# Nanobody variants against a Staphylococcus N-acetyltransferase

Target, an N-acetyltransferase from Staphylococcus: MPLTVQAGRNKFYIGEDETSPQAEITYTFVEEDTIDVTHTFVDPSLRGSGVAKQLFNAVIEKAQNEQLQIIPSCSYVRVQFERDASLQHLLKSSL

Starting nanobody, numbered sequentially: QVQLQESGGGLVQAGGSLRLSCAASGYTDSIWYTGWYRQAPGKEREFVAAIFSSGIPQYADSVKGRFTISRDNAKNTVYLQMNSLKPEDTAVYYCAALTVGPGGIRSYWGQGTQVTVSS

Predicted structure:
């Protein structure tokens, strides 16, 4: 089956079942313009397939389209911000 | 929870060097990001350089090759080595930190240190 990123309730995911996905990235709104990205999971069978990056990119696209700021509570998300300076304007702007 | 104190500013001739320090105290184990920002009179504050807890640095284009950010974990201090200084580097330099912990992300600012570069 093709690996397709799908939008769910406070998440993006891959798999047939939103409640038990093969991979997901989850967030919560903490303010109208701010999401806290809290968790990234990839089933071991999908490791090395680029799915975590695809899920992260979906969150970035959502934030850009909806003019959101990001709190990077998930360590995977923190690493992505560390590696790409062009994304820093999306971090919660208290700086 | 976190307090930041800048030091090392002063007056220097163009072409000279200064090293700024940002000493952190309090709940420092939660610091994820320490950055330097600067603001010249009549201008908006701008990003200069930052270092993540991983040790990965980032620099504004205007300072790449001239400024180096580093961290001494034993002293909870971040340094900004500024070389080949130009009059346009004149500004108040602020240290800022982001912490990650229970309840999310918090930001902290120091009071600033003046850097003046004369021609």
């Amino acid at each position: 089956m093709p690996l397709t990123v799908q939008a769910g309730r406070n998440k993006f995911y891959i798999g047939e079942d939103e409640t038990s996905p093969q991979a997901e990235i989850t967030y919560t709104f903490v303010e109208e313009d701010t999401i806290d990205v809290t968790h990234t999971f990839v089933d071991p069978s999908l490791r090395g397939s680029g799915v975590a990056k695809q899920l992260f990119n979906a969150v970035i696209e959502k934030a850009q389209n909806e003019q959101l700021q990001i709190i990077p509570s998930c360590s995977y998300v923190r690493v992505q911000f560390e590696r790409d300076a062009s994304l820093q304007h999306l971090l919660k702007s208290s700086l | 929870q976190v307090q930041l104190q800048e030091s090392g500013g002063g007056l220097v001739q163009a072409g000279g060097s200064l090293r700024l320090s940002c000493a952190a105290s309090g709940y420092t184990d939660s610091i994820w990001y320490t950055g330097w920002y600067r603001q010249a009179p009549g201008k908006e504050r701008e990003f200069v350089a930052a270092i993540f807890s991983s040790g990965i640095p980032q620099y504004a284009d205007s300072v790449k090759g001239r400024f180096t950010i580093s961290r001494d974990n034993a002293k909870n201090t971040v340094y900004l080595q500024m070389n080949s200084l130009k009059p346009e580097d004149t500004a108040v330099y602020y240290c800022a930190a982001l912490t990650v912990g229970p309840g999310g992300i918090r930001s902290y600012w120091g009071q600033g240190t003046q850097v003046t570069v004369s021609s």

All structures and binding outcomes described here were computed, and none was measured.

## 1. A96D/A97I

The CDR3 edits A96D/A97I ranked worse than the starting design, which remained the reference (the best design so far). Ala96 had rested against target Leu95, while Ala97 had no stable contact. The variant could not be placed reliably. A carboxylate beside leucine may have been unfavorable, but the two effects were not separated.

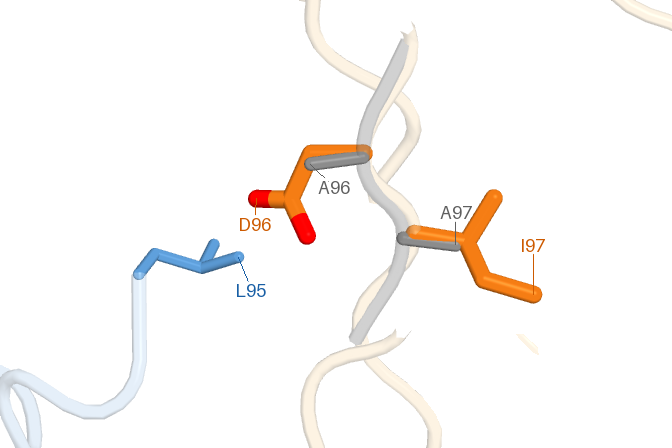
A96D/A97I overlaid on the earlier pose near target Leu95, with old side chains gray, new ones orange and target residues blue. Dashes in these pictures mark polar contacts in a single prediction; the text counts only contacts that most of the models share.

## 2. Q58N/I105L

Q58N/I105L gave a predicted gain and became the reference. In CDR2, the shorter Asn58 kept a hydrogen bond to target Gln88 but gave up packing with Ala85 and a bond to the Glu82 backbone. In CDR3, Leu105 lay against target Pro72, as isoleucine had. These contacts did not explain the gain or assign it to either edit.

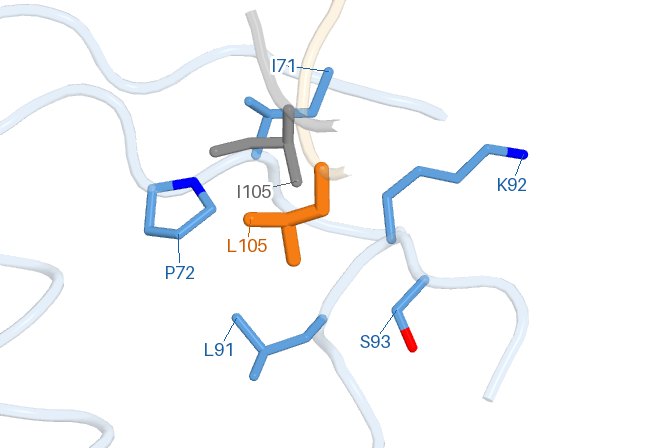
I105L beside target Ile71, Pro72, Leu91, Lys92 and Ser93.

## 3. Y33L

Predicted binding was far weaker with Y33L, and the edit was dropped. Tyr33 in CDR1 had packed against target Leu95, whereas leucine found no lasting partner. Binder Leu98 also lost contact with target Ser93, suggesting that the long aromatic side chain supported neighboring packing.

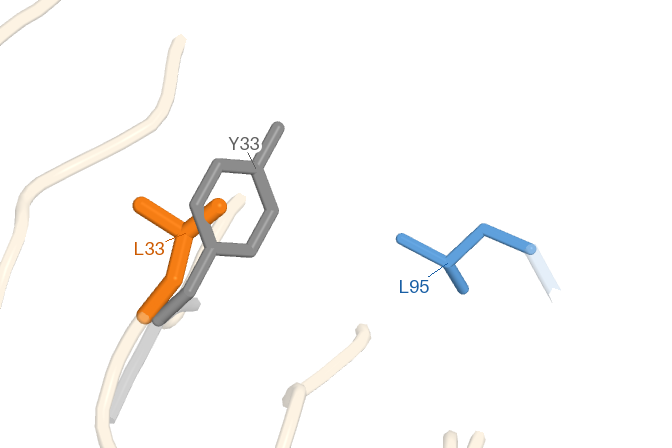
Y33L near target Leu95.

## 4. F52W/S54A

The CDR2 edits F52W/S54A were predicted to be beneficial and were carried forward. Trp52 kept the packing with target Glu82 but not Gln88, and Ala54 only grazed Glu82, to which serine had hydrogen bonded. Target Gln88 switched its hydrogen bond from binder Asn58 to Tyr33, and binder Leu105 gained contact with target Leu91. These adjustments may have outweighed the loss of the serine bond.

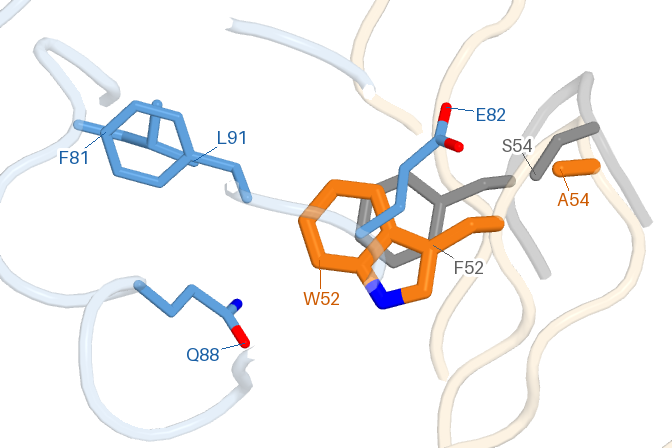
F52W/S54A with target Phe81, Glu82, Gln88 and Leu91.

## 5. Y33F/L98Y

Y33F/L98Y produced a large predicted loss, leaving the reference unchanged. No dependable binding mode emerged. Phenylalanine lacks the hydroxyl that probably linked Tyr33 to target Gln88, and tyrosine may have crowded the space where CDR3 Leu98 met target Ser93 and Leu95. Either edit could have been responsible.

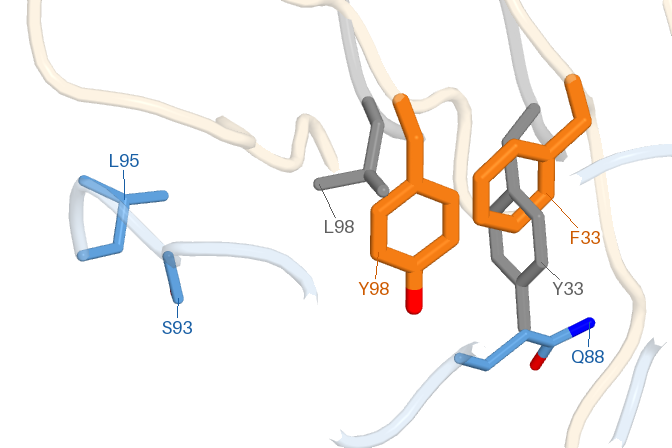
Y33F/L98Y near target Gln88, Ser93 and Leu95.

## 6. W32L/L98H

The design carrying W32L/L98H ranked far worse and was set aside. Trp32 in CDR1 had spanned target Pro72, Arg78, Phe81, Glu82 and Leu91 and hydrogen bonded to Glu82. The variant's placement was uncertain. Leucine offers less surface and no side-chain donor, while histidine would add polarity beside target Leu95, so both edits may have contributed.

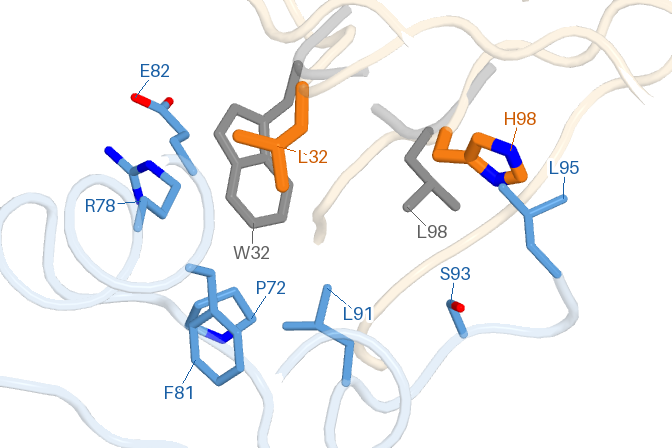
W32L/L98H overlaid on the earlier pose, with target Pro72, Phe81, Glu82 and Leu95 among the residues shown.

## 7. W52F

The reversion W52F weakened predicted binding, so tryptophan was retained. Phe52 contacted both Glu82 and Gln88 of the target, but the bond between binder Tyr33 and Gln88 disappeared. This single edit showed a preference for tryptophan when Ala54 was present, perhaps because it left Gln88 available to Tyr33.

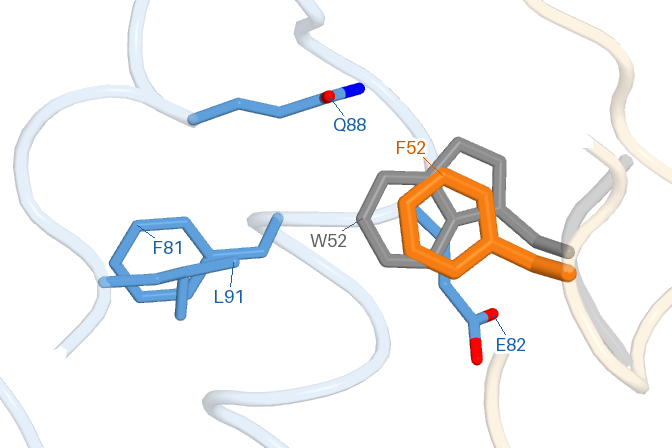
W52F with target Phe81, Glu82, Gln88 and Leu91.

## 8. A54Y/A96F

A54Y/A96F was predicted to be strongly deleterious and was not kept. Ala54 had lightly touched target Glu82, and Ala96 had sat against target Leu95. With both enlarged, the model found no convincing arrangement, possibly because at least one site lacked room for a ring.

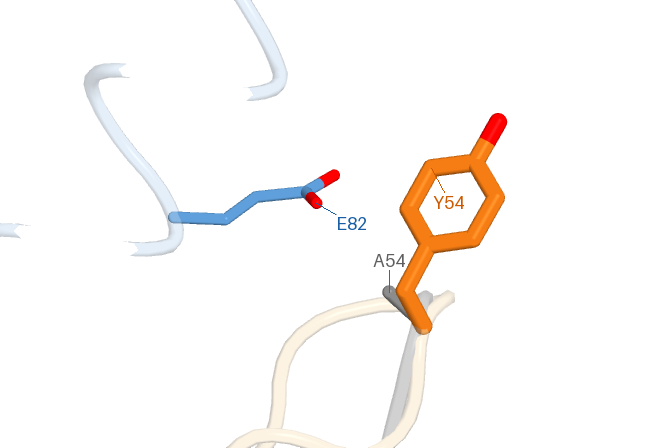
A54Y overlaid on the earlier pose beside target Glu82.

## 9. W52Y/S53Y

By the model, W52Y/S53Y made the nanobody much less likely to bind, and the reference stood. Trp52 had packed against target Glu82, which Ser53 only brushed. The new complex was poorly defined, so the contacts could not distinguish loss of the indole from added bulk in CDR2.

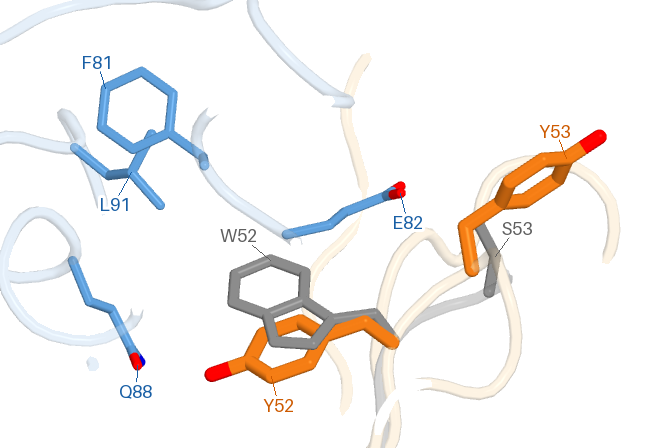
W52Y/S53Y overlaid on the earlier pose near target Phe81, Glu82, Gln88 and Leu91.

## 10. W32F/Y33L

W32F/Y33L ranked far worse and was discarded. The nanobody adopted a different pose, with Phe32 against target Ile71 and Lys92, and Leu33 against target Ser93. Both positions lost their former contacts, including the hydrogen bonds to target Glu82 and Gln88. The original pair thus appeared to help set the binding orientation.

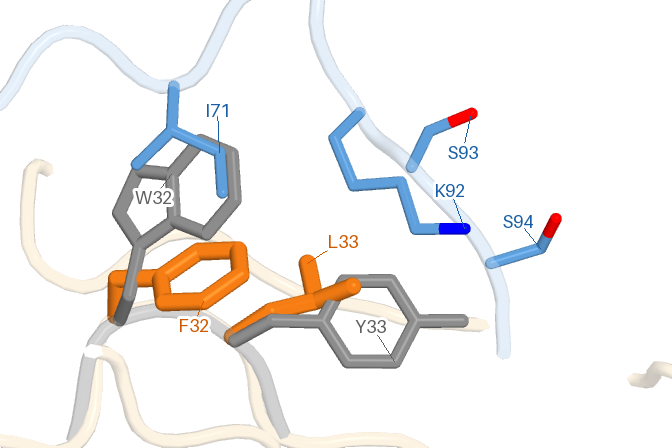
W32F/Y33L with the old binder overlaid on the new pose, near target Ile71, Lys92, Ser93 and Ser94.

## 11. N58R

N58R caused a large predicted loss and was rejected. Asn58 had made only marginal contact with target Ala85, yet the arginine variant had no reliable pose. Losing so little contact did not explain the result, although arginine's length or charge may have been hard to accommodate.

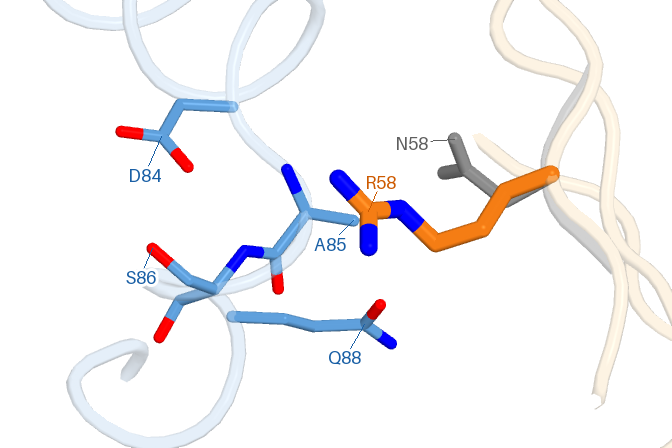
N58R overlaid on the earlier pose near target Asp84, Ala85, Ser86 and Gln88.

## 12. L105H

With L105H, predicted binding was much weaker, and leucine stayed. Leu105 had lain against target Pro72 and Leu91, whereas the variant could not be positioned with confidence. A polar imidazole was probably a poor match for these nonpolar side chains.

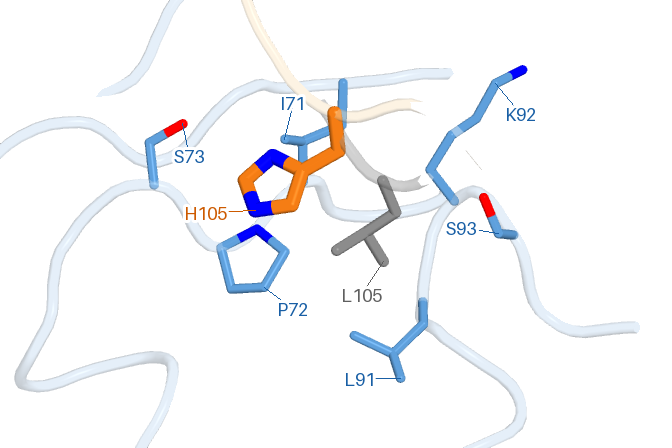
L105H beside target Ile71, Pro72, Ser73, Leu91, Lys92 and Ser93.

## 13. Y33M

Y33M was predicted to be deleterious and was not adopted. Met33 lost tyrosine's hydrogen bond and packing with target Gln88 and scarcely reached Leu95. Binder Ala96 also lost contact with Leu95, although Trp52 picked up Gln88. Like leucine, methionine apparently could not replace a rigid ring bearing a hydroxyl.

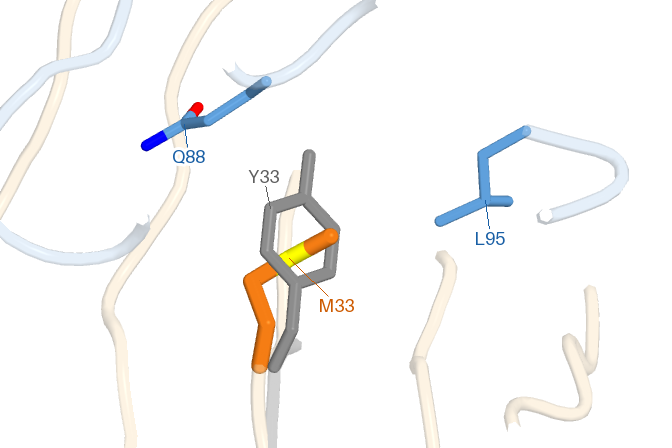
Y33M near target Gln88 and Leu95.

## 14. W32M

W32M ranked far worse than the reference, which was retained. No well-defined complex remained once the indole had been removed from its site among target Pro72, Arg78, Phe81, Glu82 and Leu91. This edit isolated the importance of Trp32, probably reflecting its broad surface and its hydrogen bond to Glu82.

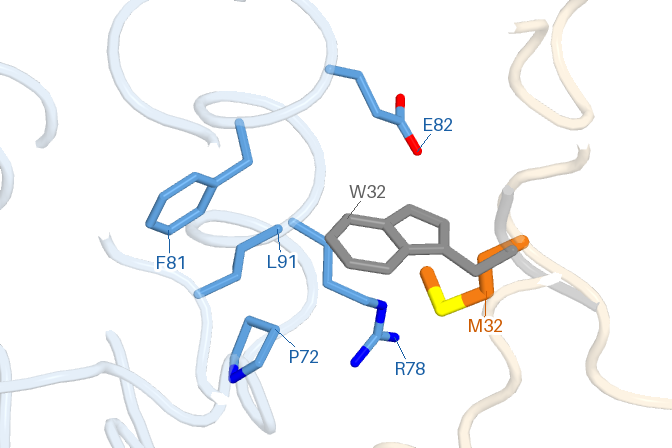
W32M overlaid on the earlier pose with target Pro72, Arg78, Phe81, Glu82 and Leu91.

## 15. G104Y

Predicted binding was stronger with G104Y, and this design became the reference. Gly104 had grazed target Ile71, and tyrosine made only glancing contact with Ile71 and Ser73. Elsewhere in CDR3, Val100 gained packing with target Pro72, and the Gly103 backbone formed a hydrogen bond to target Ser73. Replacing a flexible glycine may have favored a loop shape that positioned these neighbors.

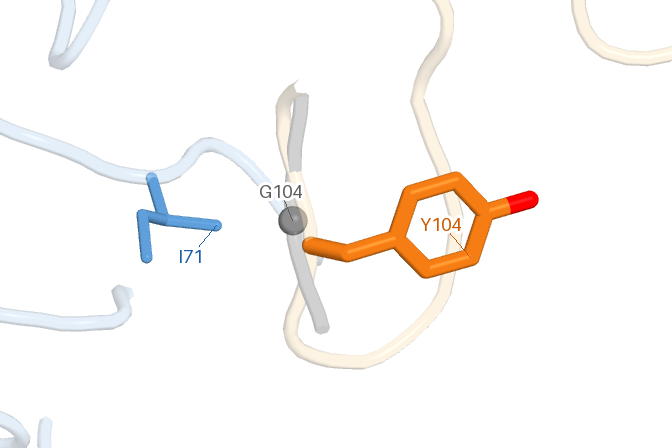
G104Y beside target Ile71.

## 16. G103Y

G103Y led to a predicted loss, so glycine was kept. The backbone hydrogen bond from this CDR3 position to target Ser73 persisted, leaving the loss unexplained by contacts. The loop may have needed a backbone geometry that glycine adopts more easily.

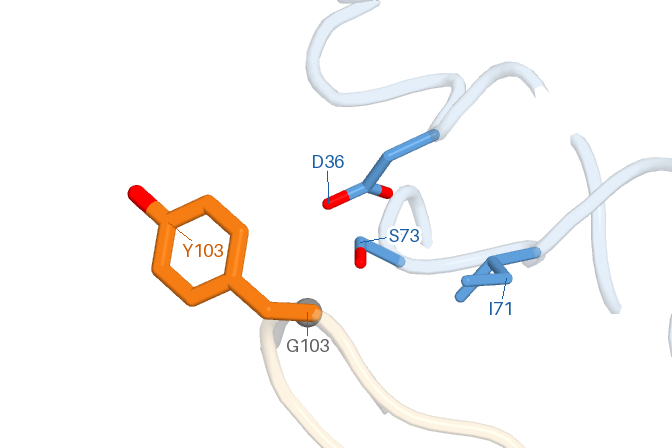
G103Y near target Asp36, Ile71 and Ser73.

## 17. W32E

The model rated the W32E design far less likely to bind, and it was not carried forward. Its binding mode was unresolved. Glutamate removed the indole's packing surface and hydrogen bond donor, and in the reference pose its charge would probably repel target Glu82 and sit poorly beside Phe81 and Leu91.

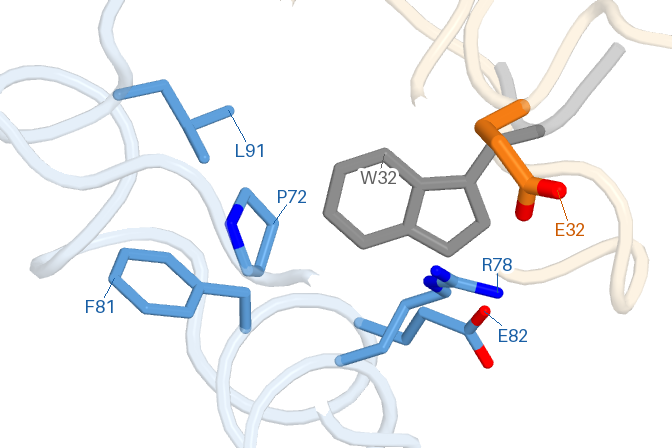
W32E overlaid on the earlier pose with target Pro72, Arg78, Phe81, Glu82 and Leu91.

## 18. G101A/L105F

The CDR3 edits G101A/L105F ranked far worse and were dropped. Phe105 added target Ile71 and Ser93 to leucine's contacts with Pro72, Leu91 and Lys92. Ala101 formed a backbone hydrogen bond to target Ser73, which glycine had only brushed, while binder Gly103 moved its bond from Ser73 to target Asp36.

Farther away, binder Trp52 gained contact with target Gln88, but Tyr33 lost its bond to that residue, and binder Ile56 lost its packing with target Glu82. The added CDR3 contacts may have come at the expense of fit elsewhere, though neither edit was tested alone.

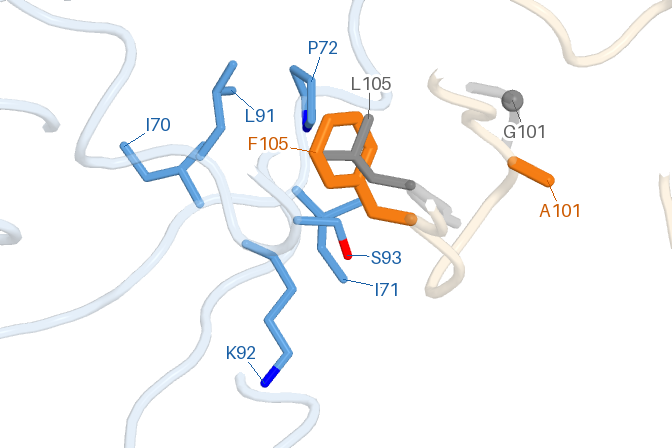
G101A/L105F near target Ile70, Ile71, Pro72, Leu91, Lys92 and Ser93.

## Final design and target preferences

Design 15, carrying F52W/S54A/Q58N/G104Y/I105L, was the best overall. It ranked far better than the start, and its interface was predicted with confidence.

Final sequence: QVQLQESGGGLVQAGGSLRLSCAASGYTDSIWYTGWYRQAPGKEREFVAAIWSAGIPNYADSVKGRFTISRDNAKNTVYLQMNSLKPEDTAVYYCAALTVGPGYLRSYWGQGTQVTVSS

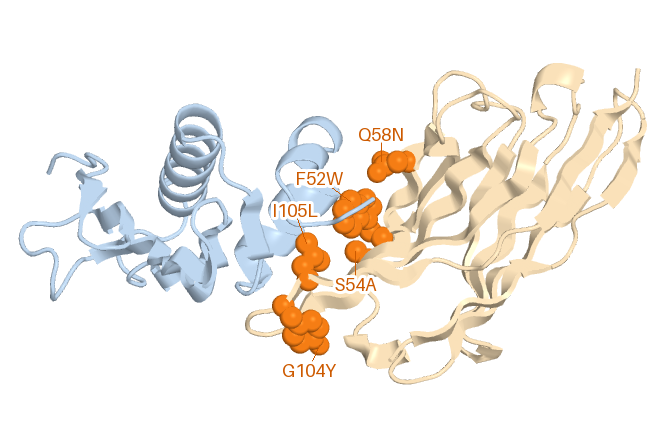
The final complex, with the target pale blue, the binder pale orange and side chains that differ from the start as orange spheres.

The predictions favored an aromatic core in the binder. Trp32 covered target Pro72, Leu91 and the helix bearing Arg78, Phe81 and Glu82, while Tyr33 bridged target Gln88 and Leu95. Trp52 was preferred to phenylalanine beside target Glu82, which Ile56 also contacted. Binder Ala96, Leu98, Ser107 and framework Trp109 surrounded target Leu95, with Ser107 hydrogen bonding to target Ser94.

Around this core, the favored binder had aliphatic Val100 and Leu105 against target Pro72, glycine at 103 and tyrosine at 104. It also carried compact Ala54 and Asn58, although their individual benefits were not established.

The predictions disfavored replacing Trp32 or Tyr33, or introducing arginine at 58, tyrosine at 103 or histidine at 105. Paired edits that added bulk or charge near target Leu95 also ranked worse. Extra contacts did not by themselves improve predicted binding, and preserving the packing and hydrogen bonds of the CDR1 aromatic pair appeared to matter more.